# Side-chain changes in a nanobody against Crl

The target is the sigma factor-binding protein Crl from Pseudaeromonas.

Target sequence: MSAMHPNGRHTQDAFMQLGPYLRPEQSDSQRYFFDCLEVCLNLKHEPELREFWGWWLELTPCDSGFAMKSEFGLFSKEGIWEACTPPAKHKAALGASRQQFLGRLEALLTKWQMALVESRPAPASQPDEQPSAEPA

Starting nanobody, numbered sequentially along the chain: DVQLVESGGGLVQPGGSLRLSCAASGDRFTLPLTGWYRQAPGKQRELVATIGSLGSTYYADSVKGRFTISRDNAKNTVYLQMNSLRPEDTAVYYCNALALLLSGRIGNYWGQGTLVTVSS

Backbone model:
Amino acid sequence: MSAMHPNGRHTQDAFMQLGPYLRPEQSDSQRYFFDCLEVCLNLKHEPELREFWGWWLELTPCDSGFAMKSEFGLFSKEGIWEACTPPAKHKAALGASRQQFLGRLEALLTKWQMALVESRPAPASQPDEQPSAEPA
Amino acid sequence: DVQLVESGGGLVQPGGSLRLSCAASGDRFTLPLTGWYRQAPGKQRELVATIGSLGSTYYADSVKGRFTISRDNAKNTVYLQMNSLRPEDTAVYYCNALALLLSGRIGNYWGQGTLVTVSS
């Protein structure tokens, strides 16, 4: 029997309590999207021309609970997100924030008798495929 | 629609203090990377301060030491504490938030502004 998922509003409310990361405007019962934007470059420019180091995380319902995908990366001045490893001085704080979030998420899902399952991203041999990055 | 709402503006004498608040309307938007900008009459809008999701801050040179940006995640609110105000701080102050979109682009959200007037 597949895991019984709570209704979407209850799930969203619970996920909002895990940190300041949930994007309700990018989330629904089929997908919950989270971001953390922290290190800002080009600070004297208009906001849309600035660059940011951060991470995102996406949860989709599956039979055992939720499947997750996540990336560290840079929102570049070209106006797009690029998956990449932040410089060491920034990765420690960003990595810690994501691990703390994952810990709280796993504890919540355990209370719901659900698993958190890593989704495999597109294989490395498919450099042009980005399943979660399609334009809106 | 995401709507940011600023509050806390007003008339204050030089040397005074004000605290501005920025919140999203309802529970539909958690504040991500957030900043304050200001625009004086006849001037271009300029960055005042910014705070990241984890609390890293930046301040424009003109306000460093006098203004403090902070966030309260439990209240989903970002604050700008403005001390030692000067007449040149007179401006409309705008809250700005940046969030990553599913498309890989940036969502750029502005409030409608709150007026701060520093005058004797």

All structures, and the effect of every change, are computed predictions rather than measurements.

## Thr30Tyr

If we introduce Thr30Tyr, we see looser predicted binding than in the starting design. In CDR1, Thr30 rests on target Pro20 and hydrogen-bonds to the backbone of target Leu22, while its own backbone bonds to target Arg23. Tyrosine keeps only the Pro20 contact, and the nanobody shifts, suggesting that the ring is too bulky here. The starting design remains the current lead.

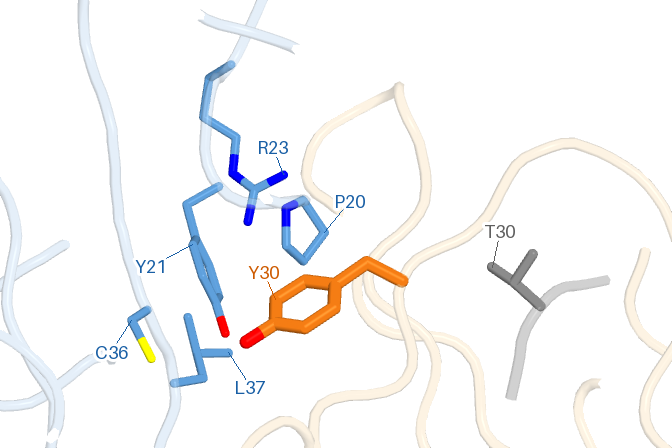
Thr30Tyr near target Pro20 and Arg23, with the old binder laid onto the new pose, the old side chain gray, the new one orange and target residues blue. Each close-up shows one of several predicted models, with close polar atoms joined by dashes; some don't hold up in repeat predictions, and the text doesn't count them.

## Gly104Asn

Gly104Asn leaves the modelled complex about as stable as before. This CDR3 position keeps its backbone-to-backbone hydrogen bond with target Trp81, and asparagine adds packing against that residue. Binder Ser53 and Ser56, however, lose their backbone bonds to target Glu38. Gains and losses may cancel, and the change is not kept.

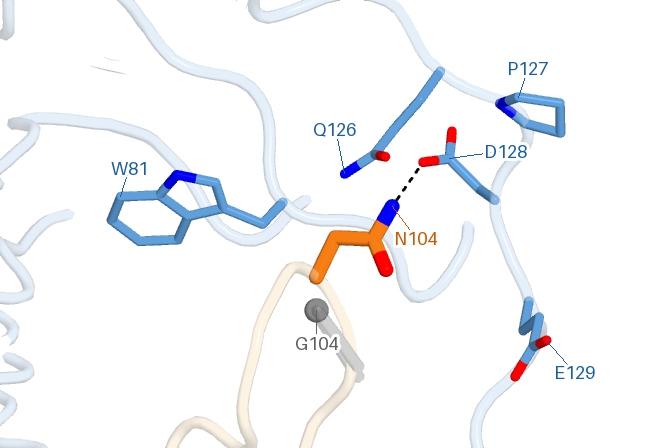
Gly104Asn beside target Trp81 and Gln126 to Glu129.

## Leu100Ser

The short version for Leu100Ser is that predicted binding hardly changes. In CDR3, leucine lies against target Phe33, Asp35, Trp56 and Trp81, with a backbone hydrogen bond to Asp35. Serine trades all this for a hydrogen bond to target Arg23. The pose shifts, bringing binder Pro32 against target Leu37 and Phe52, which may help offset the loss of a largely aromatic patch. The current lead keeps leucine.

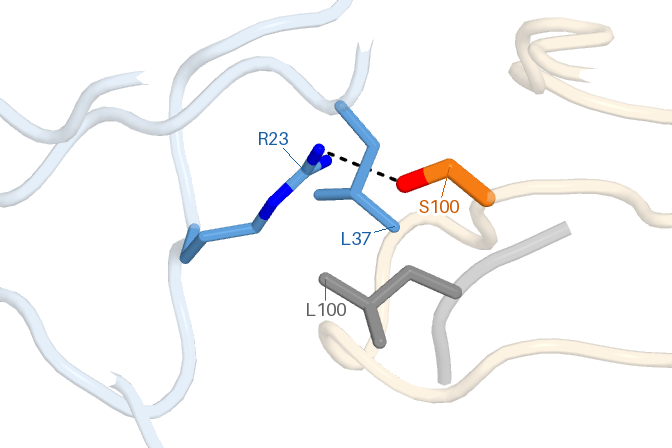
Leu100Ser near target Arg23 and Leu37, with the old binder laid onto the new pose.

## Tyr58His

Set against the current lead, Tyr58His is predicted to bind better. Both rings at this CDR2 position lean on target Leu43. Histidine is smaller and still offers leucine a flat face, but the contacts do not explain its advantage. This design becomes the current lead, and His58 is carried forward.

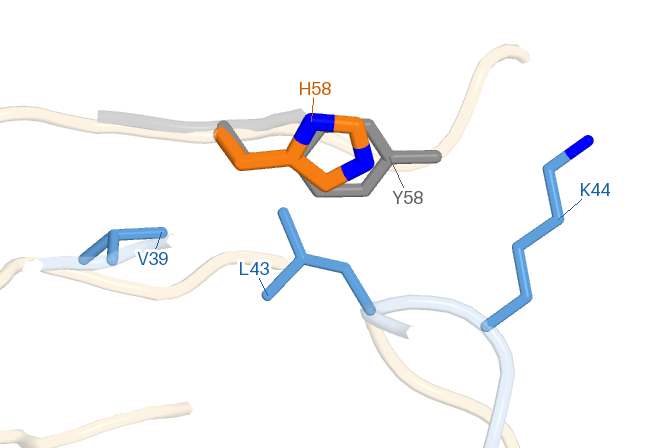
Tyr58His beside target Val39, Leu43 and Lys44.

## Ser103Pro

Where Ser103Pro is made, predicted affinity falls sharply. Neither residue at this CDR3 position holds a consistent contact with Crl, but neighbouring binder Leu102 loses both its packing and its backbone hydrogen bond with target Gln26. Proline restricts the backbone and may bend the loop away from that residue. Serine stays.

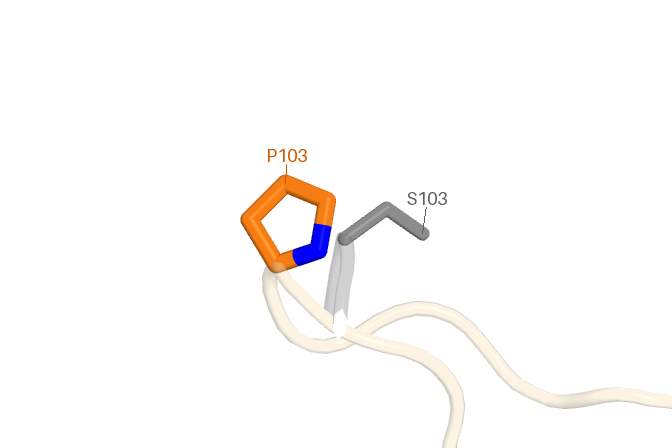
Ser103Pro, with no target residue close enough to be drawn.

## Pro32Thr

If Pro32Thr is introduced, the computed verdict is a severe impairment of binding. Pro32 in CDR1 sits against target Arg23, whereas the threonine design cannot be placed reliably on Crl. The proline ring may hold the loop in a shape that threonine cannot maintain, and the change is dropped.

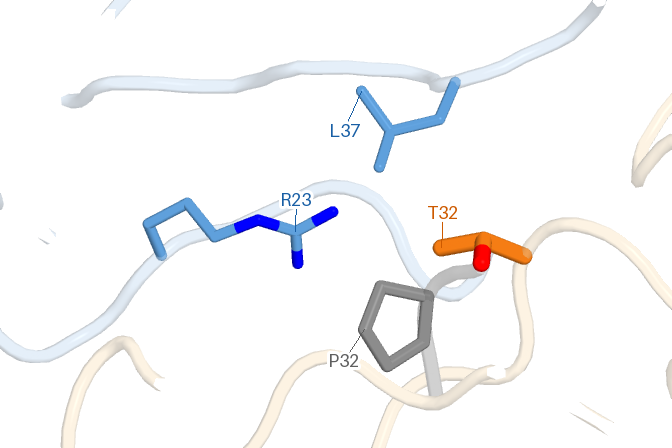
Pro32Thr near target Arg23 and Leu37.

## Leu101Phe

With Leu101Phe, we see looser binding in the prediction. Leucine and phenylalanine both touch target Gln26 from CDR3, so the larger aromatic side chain finds no new partner. The contacts give no clear reason for the decline. Leucine is retained.

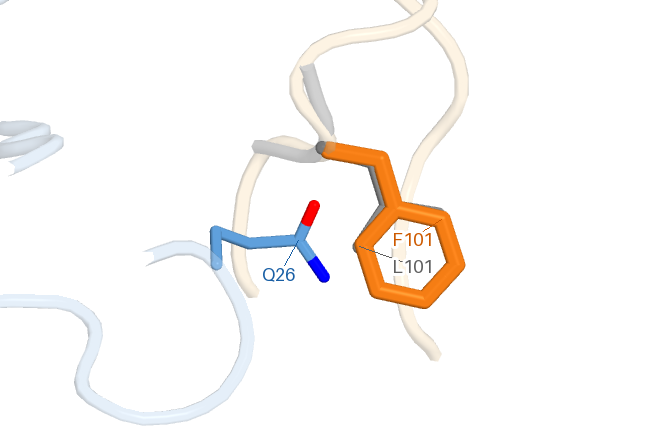
Leu101Phe beside target Gln26.

## Asn96Tyr

Asn96Tyr greatly destabilizes the modelled complex. Asparagine, at the base of CDR3, meets target Pro47, and with tyrosine no dependable pose emerges. Binder Tyr37, Leu98 and Trp110 also gather around Pro47, so there is probably little room for another large ring. Asn96 stays.

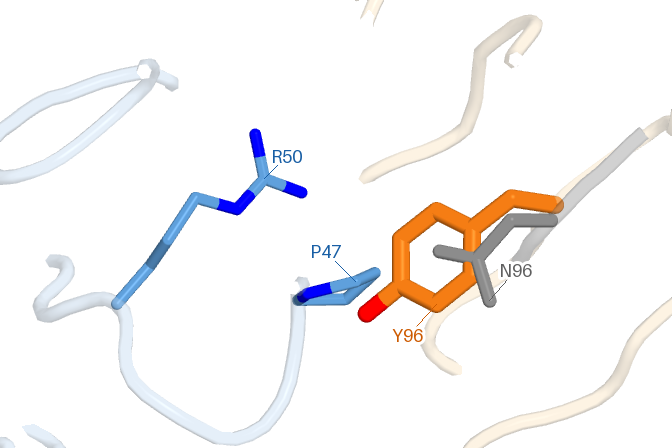
Asn96Tyr laid onto the earlier design's pose, near target Pro47 and Arg50.

## Phe29Pro

In short, Phe29Pro is expected to bind much worse. In the current lead, this CDR1 phenylalanine only grazes target Arg23 and Pro24, and proline makes no lasting contact. Next door, binder Thr30 loses its backbone hydrogen bond to Arg23, which suggests a distorted loop. Binder Asp27 gains a salt bridge to target Arg9, but binder Arg28 also brings a like charge close to that arginine. The change is discarded.

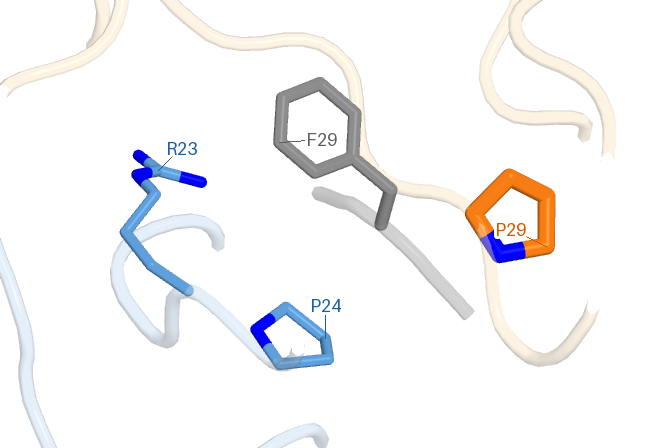
Phe29Pro near target Arg23 and Pro24.

## Gly104Ser

Compared with the current lead, Gly104Ser is computed to be worse. The backbone hydrogen bond to target Trp81 survives, so the contacts leave the loss unexplained. A strict need for glycine is doubtful, since asparagine is tolerated here in the starting design. Glycine is kept.

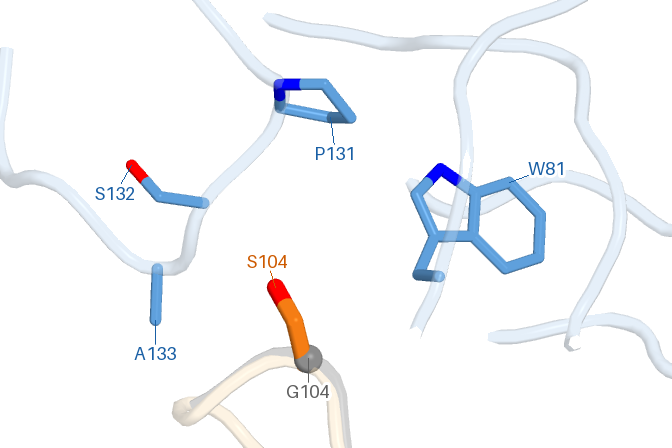
Gly104Ser beside target Trp81 and Pro131 to Ala133.

## Pro32Gln

With Pro32Gln in place, predicted affinity drops steeply. The contact with target Arg23 disappears and the nanobody takes a different pose, where glutamine merely brushes target Arg50, Phe52 and Ala136. A long, flexible polar side chain thus fares poorly, as the short, branched threonine does. The current lead stands.

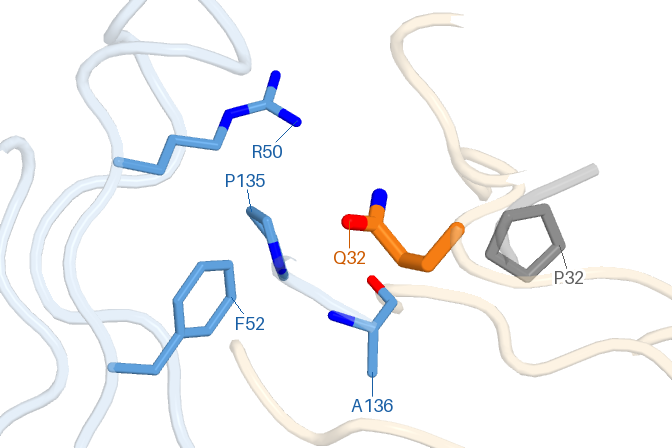
Pro32Gln near target Arg50, Phe52 and Ala136, with the old binder laid onto the new pose.

## Asn108Arg

For Asn108Arg, the predicted verdict is impaired binding. Asparagine in CDR3 hydrogen-bonds to target Glu48. Arginine might seem a natural partner for that acid, yet it forms no salt bridge, instead lying along Glu48 and bonding to the backbone of target Pro47 and Glu48. It may be too long to meet the carboxylate well, and asparagine stays.

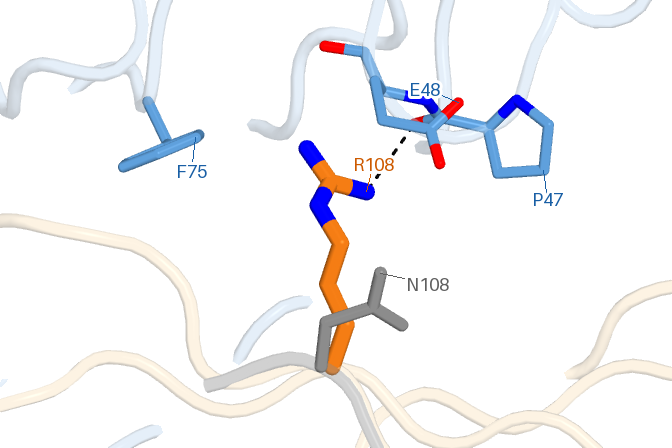
Asn108Arg beside target Pro47, Glu48 and Phe75.

## Pro32Ala

If we make Pro32Ala, we see far looser predicted binding. Proline's contact with target Arg23 gives way to a complex with no trustworthy pose. Alanine is small and nonpolar, so added bulk or polarity cannot account for all three results at this position. The shared loss of the backbone-constraining ring is the likelier cause, and proline remains.

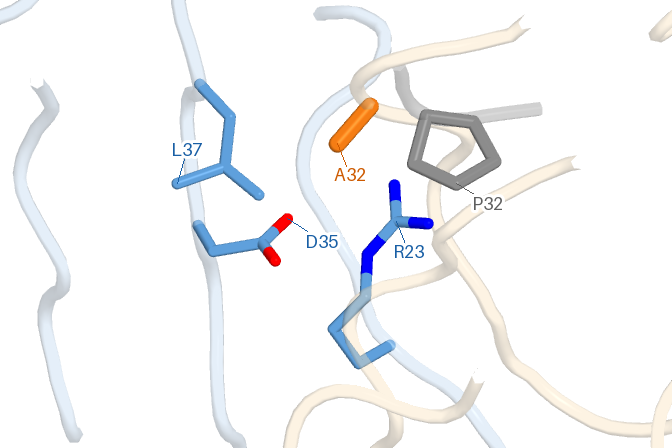
Pro32Ala laid onto the earlier design's pose, near target Arg23, Asp35 and Leu37.

## Arg28Phe

Arg28Phe is predicted to destabilize the complex severely. This CDR1 arginine has only a glancing contact with target Pro24, yet with phenylalanine the nanobody's placement becomes uncertain. So slight a contact does not explain the loss, though a flexible, charged side chain may suit the interface rim better than a hydrophobic ring. Arginine is retained.

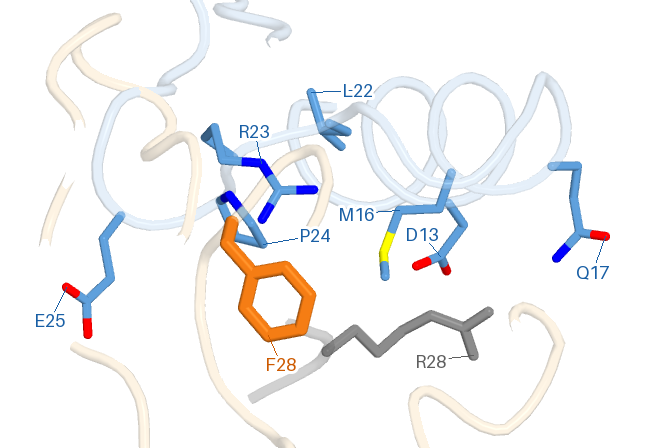
Arg28Phe laid onto the earlier design's pose, near target Asp13, Met16 and Pro24.

## Thr30Ser

In brief, the prediction for Thr30Ser is worse binding. Serine preserves the backbone hydrogen bond to target Arg23 and touches target Pro20, but binder Arg28 now lies close to the like charge of target Arg9. That repulsion, or the missing methyl group, may be responsible. With tyrosine also unfavorable, threonine's size and branching appear to fit best, and it stays.

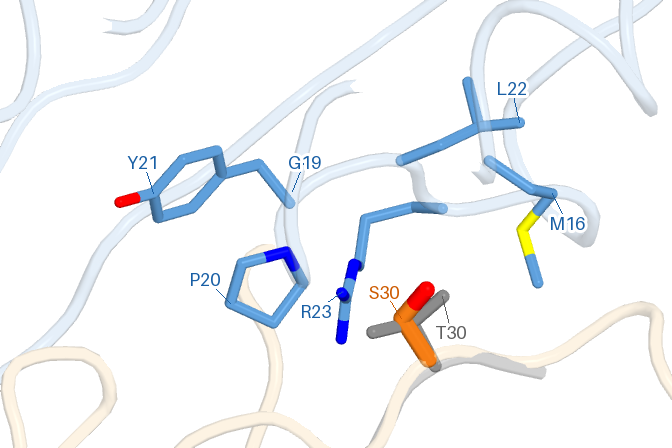
Thr30Ser beside target Pro20, Leu22 and Arg23.

## Ser53Thr

Relative to the current lead, Ser53Thr is predicted to bind better. In CDR2, serine contacts target Cys36 and hydrogen-bonds to the backbone of target Leu37 through both its backbone and its hydroxyl. Threonine keeps these interactions and adds packing against target Pro20 and Tyr21, along with a backbone bond to target Glu38. Binder Asp27 also gains a salt bridge to target Arg9. The extra methyl probably fills a small space while leaving the hydroxyl in place. This design, carrying His58 and Thr53, becomes the current lead.

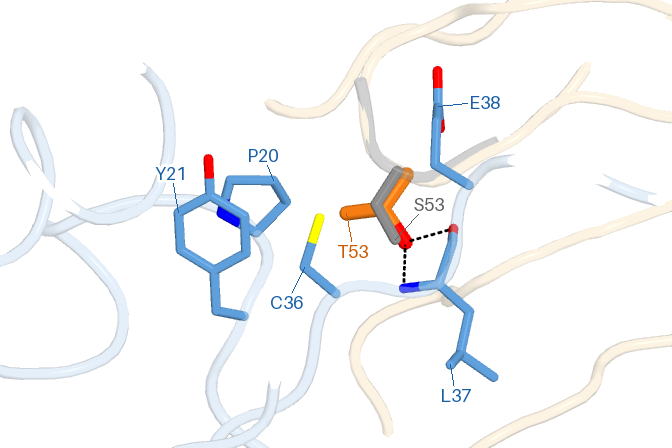
Ser53Thr among target Pro20, Tyr21, Cys36, Leu37 and Glu38.

## Ser103Pro alongside Thr53

When Ser103Pro is made in the new lead, predicted affinity declines. Position 103 again has no stable contact with Crl, and binder Leu102 again loses its packing against target Gln26. New contacts, including a salt bridge from binder Arg28 to target Asp13, may soften the penalty, but proline still appears to disturb CDR3. The change is not kept.

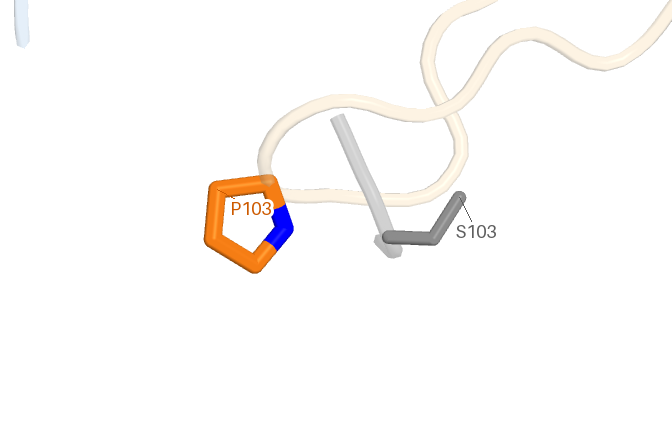
Ser103Pro in the Thr53 design, with no target residue near enough to be drawn.

## The design with Ser53Thr and Tyr58His

The best design combines Ser53Thr and Tyr58His. It is predicted to bind far better than the starting nanobody, with moderate confidence in the modelled interface.

Final sequence: DVQLVESGGGLVQPGGSLRLSCAASGDRFTLPLTGWYRQAPGKQRELVATIGTLGSTHYADSVKGRFTISRDNAKNTVYLQMNSLRPEDTAVYYCNALALLLSGRIGNYWGQGTLVTVSS

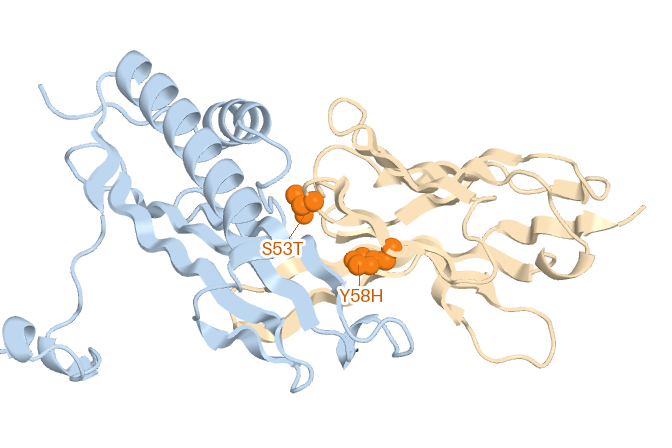
The whole final complex, with Crl pale blue, the nanobody pale orange and the side chains changed by Ser53Thr and Tyr58His as orange spheres.

## What Crl wants from a binder

The predictions favor a CDR2 that hydrogen-bonds along target Leu37 and Glu38. On the binder, this means a small, branched hydroxyl side chain at 53, supported by Leu54 and Ser56, with histidine preferred to tyrosine at 58 against target Leu43.

In CDR3, binder Leu98, Leu100, Leu102 and Ile106 cover target aromatics, although serine is tolerated at 100 with a shifted pose. Leucine is preferred to phenylalanine at 101, and glycine or asparagine to serine at 104. Near target Pro47 and Glu48, compact asparagines at 96 and 108 fare better than the larger replacements tried. Binder Tyr37 and Arg45 add polar links to target Arg50 and Glu46, though their importance is untested.

The predictions also favor preserving loop shape, with Arg28, Phe29, Thr30 and especially Pro32 kept in CDR1. They argue against new prolines at 29 or 103 and large rings at 28, 30 or 96, even where the existing residue makes little contact with Crl.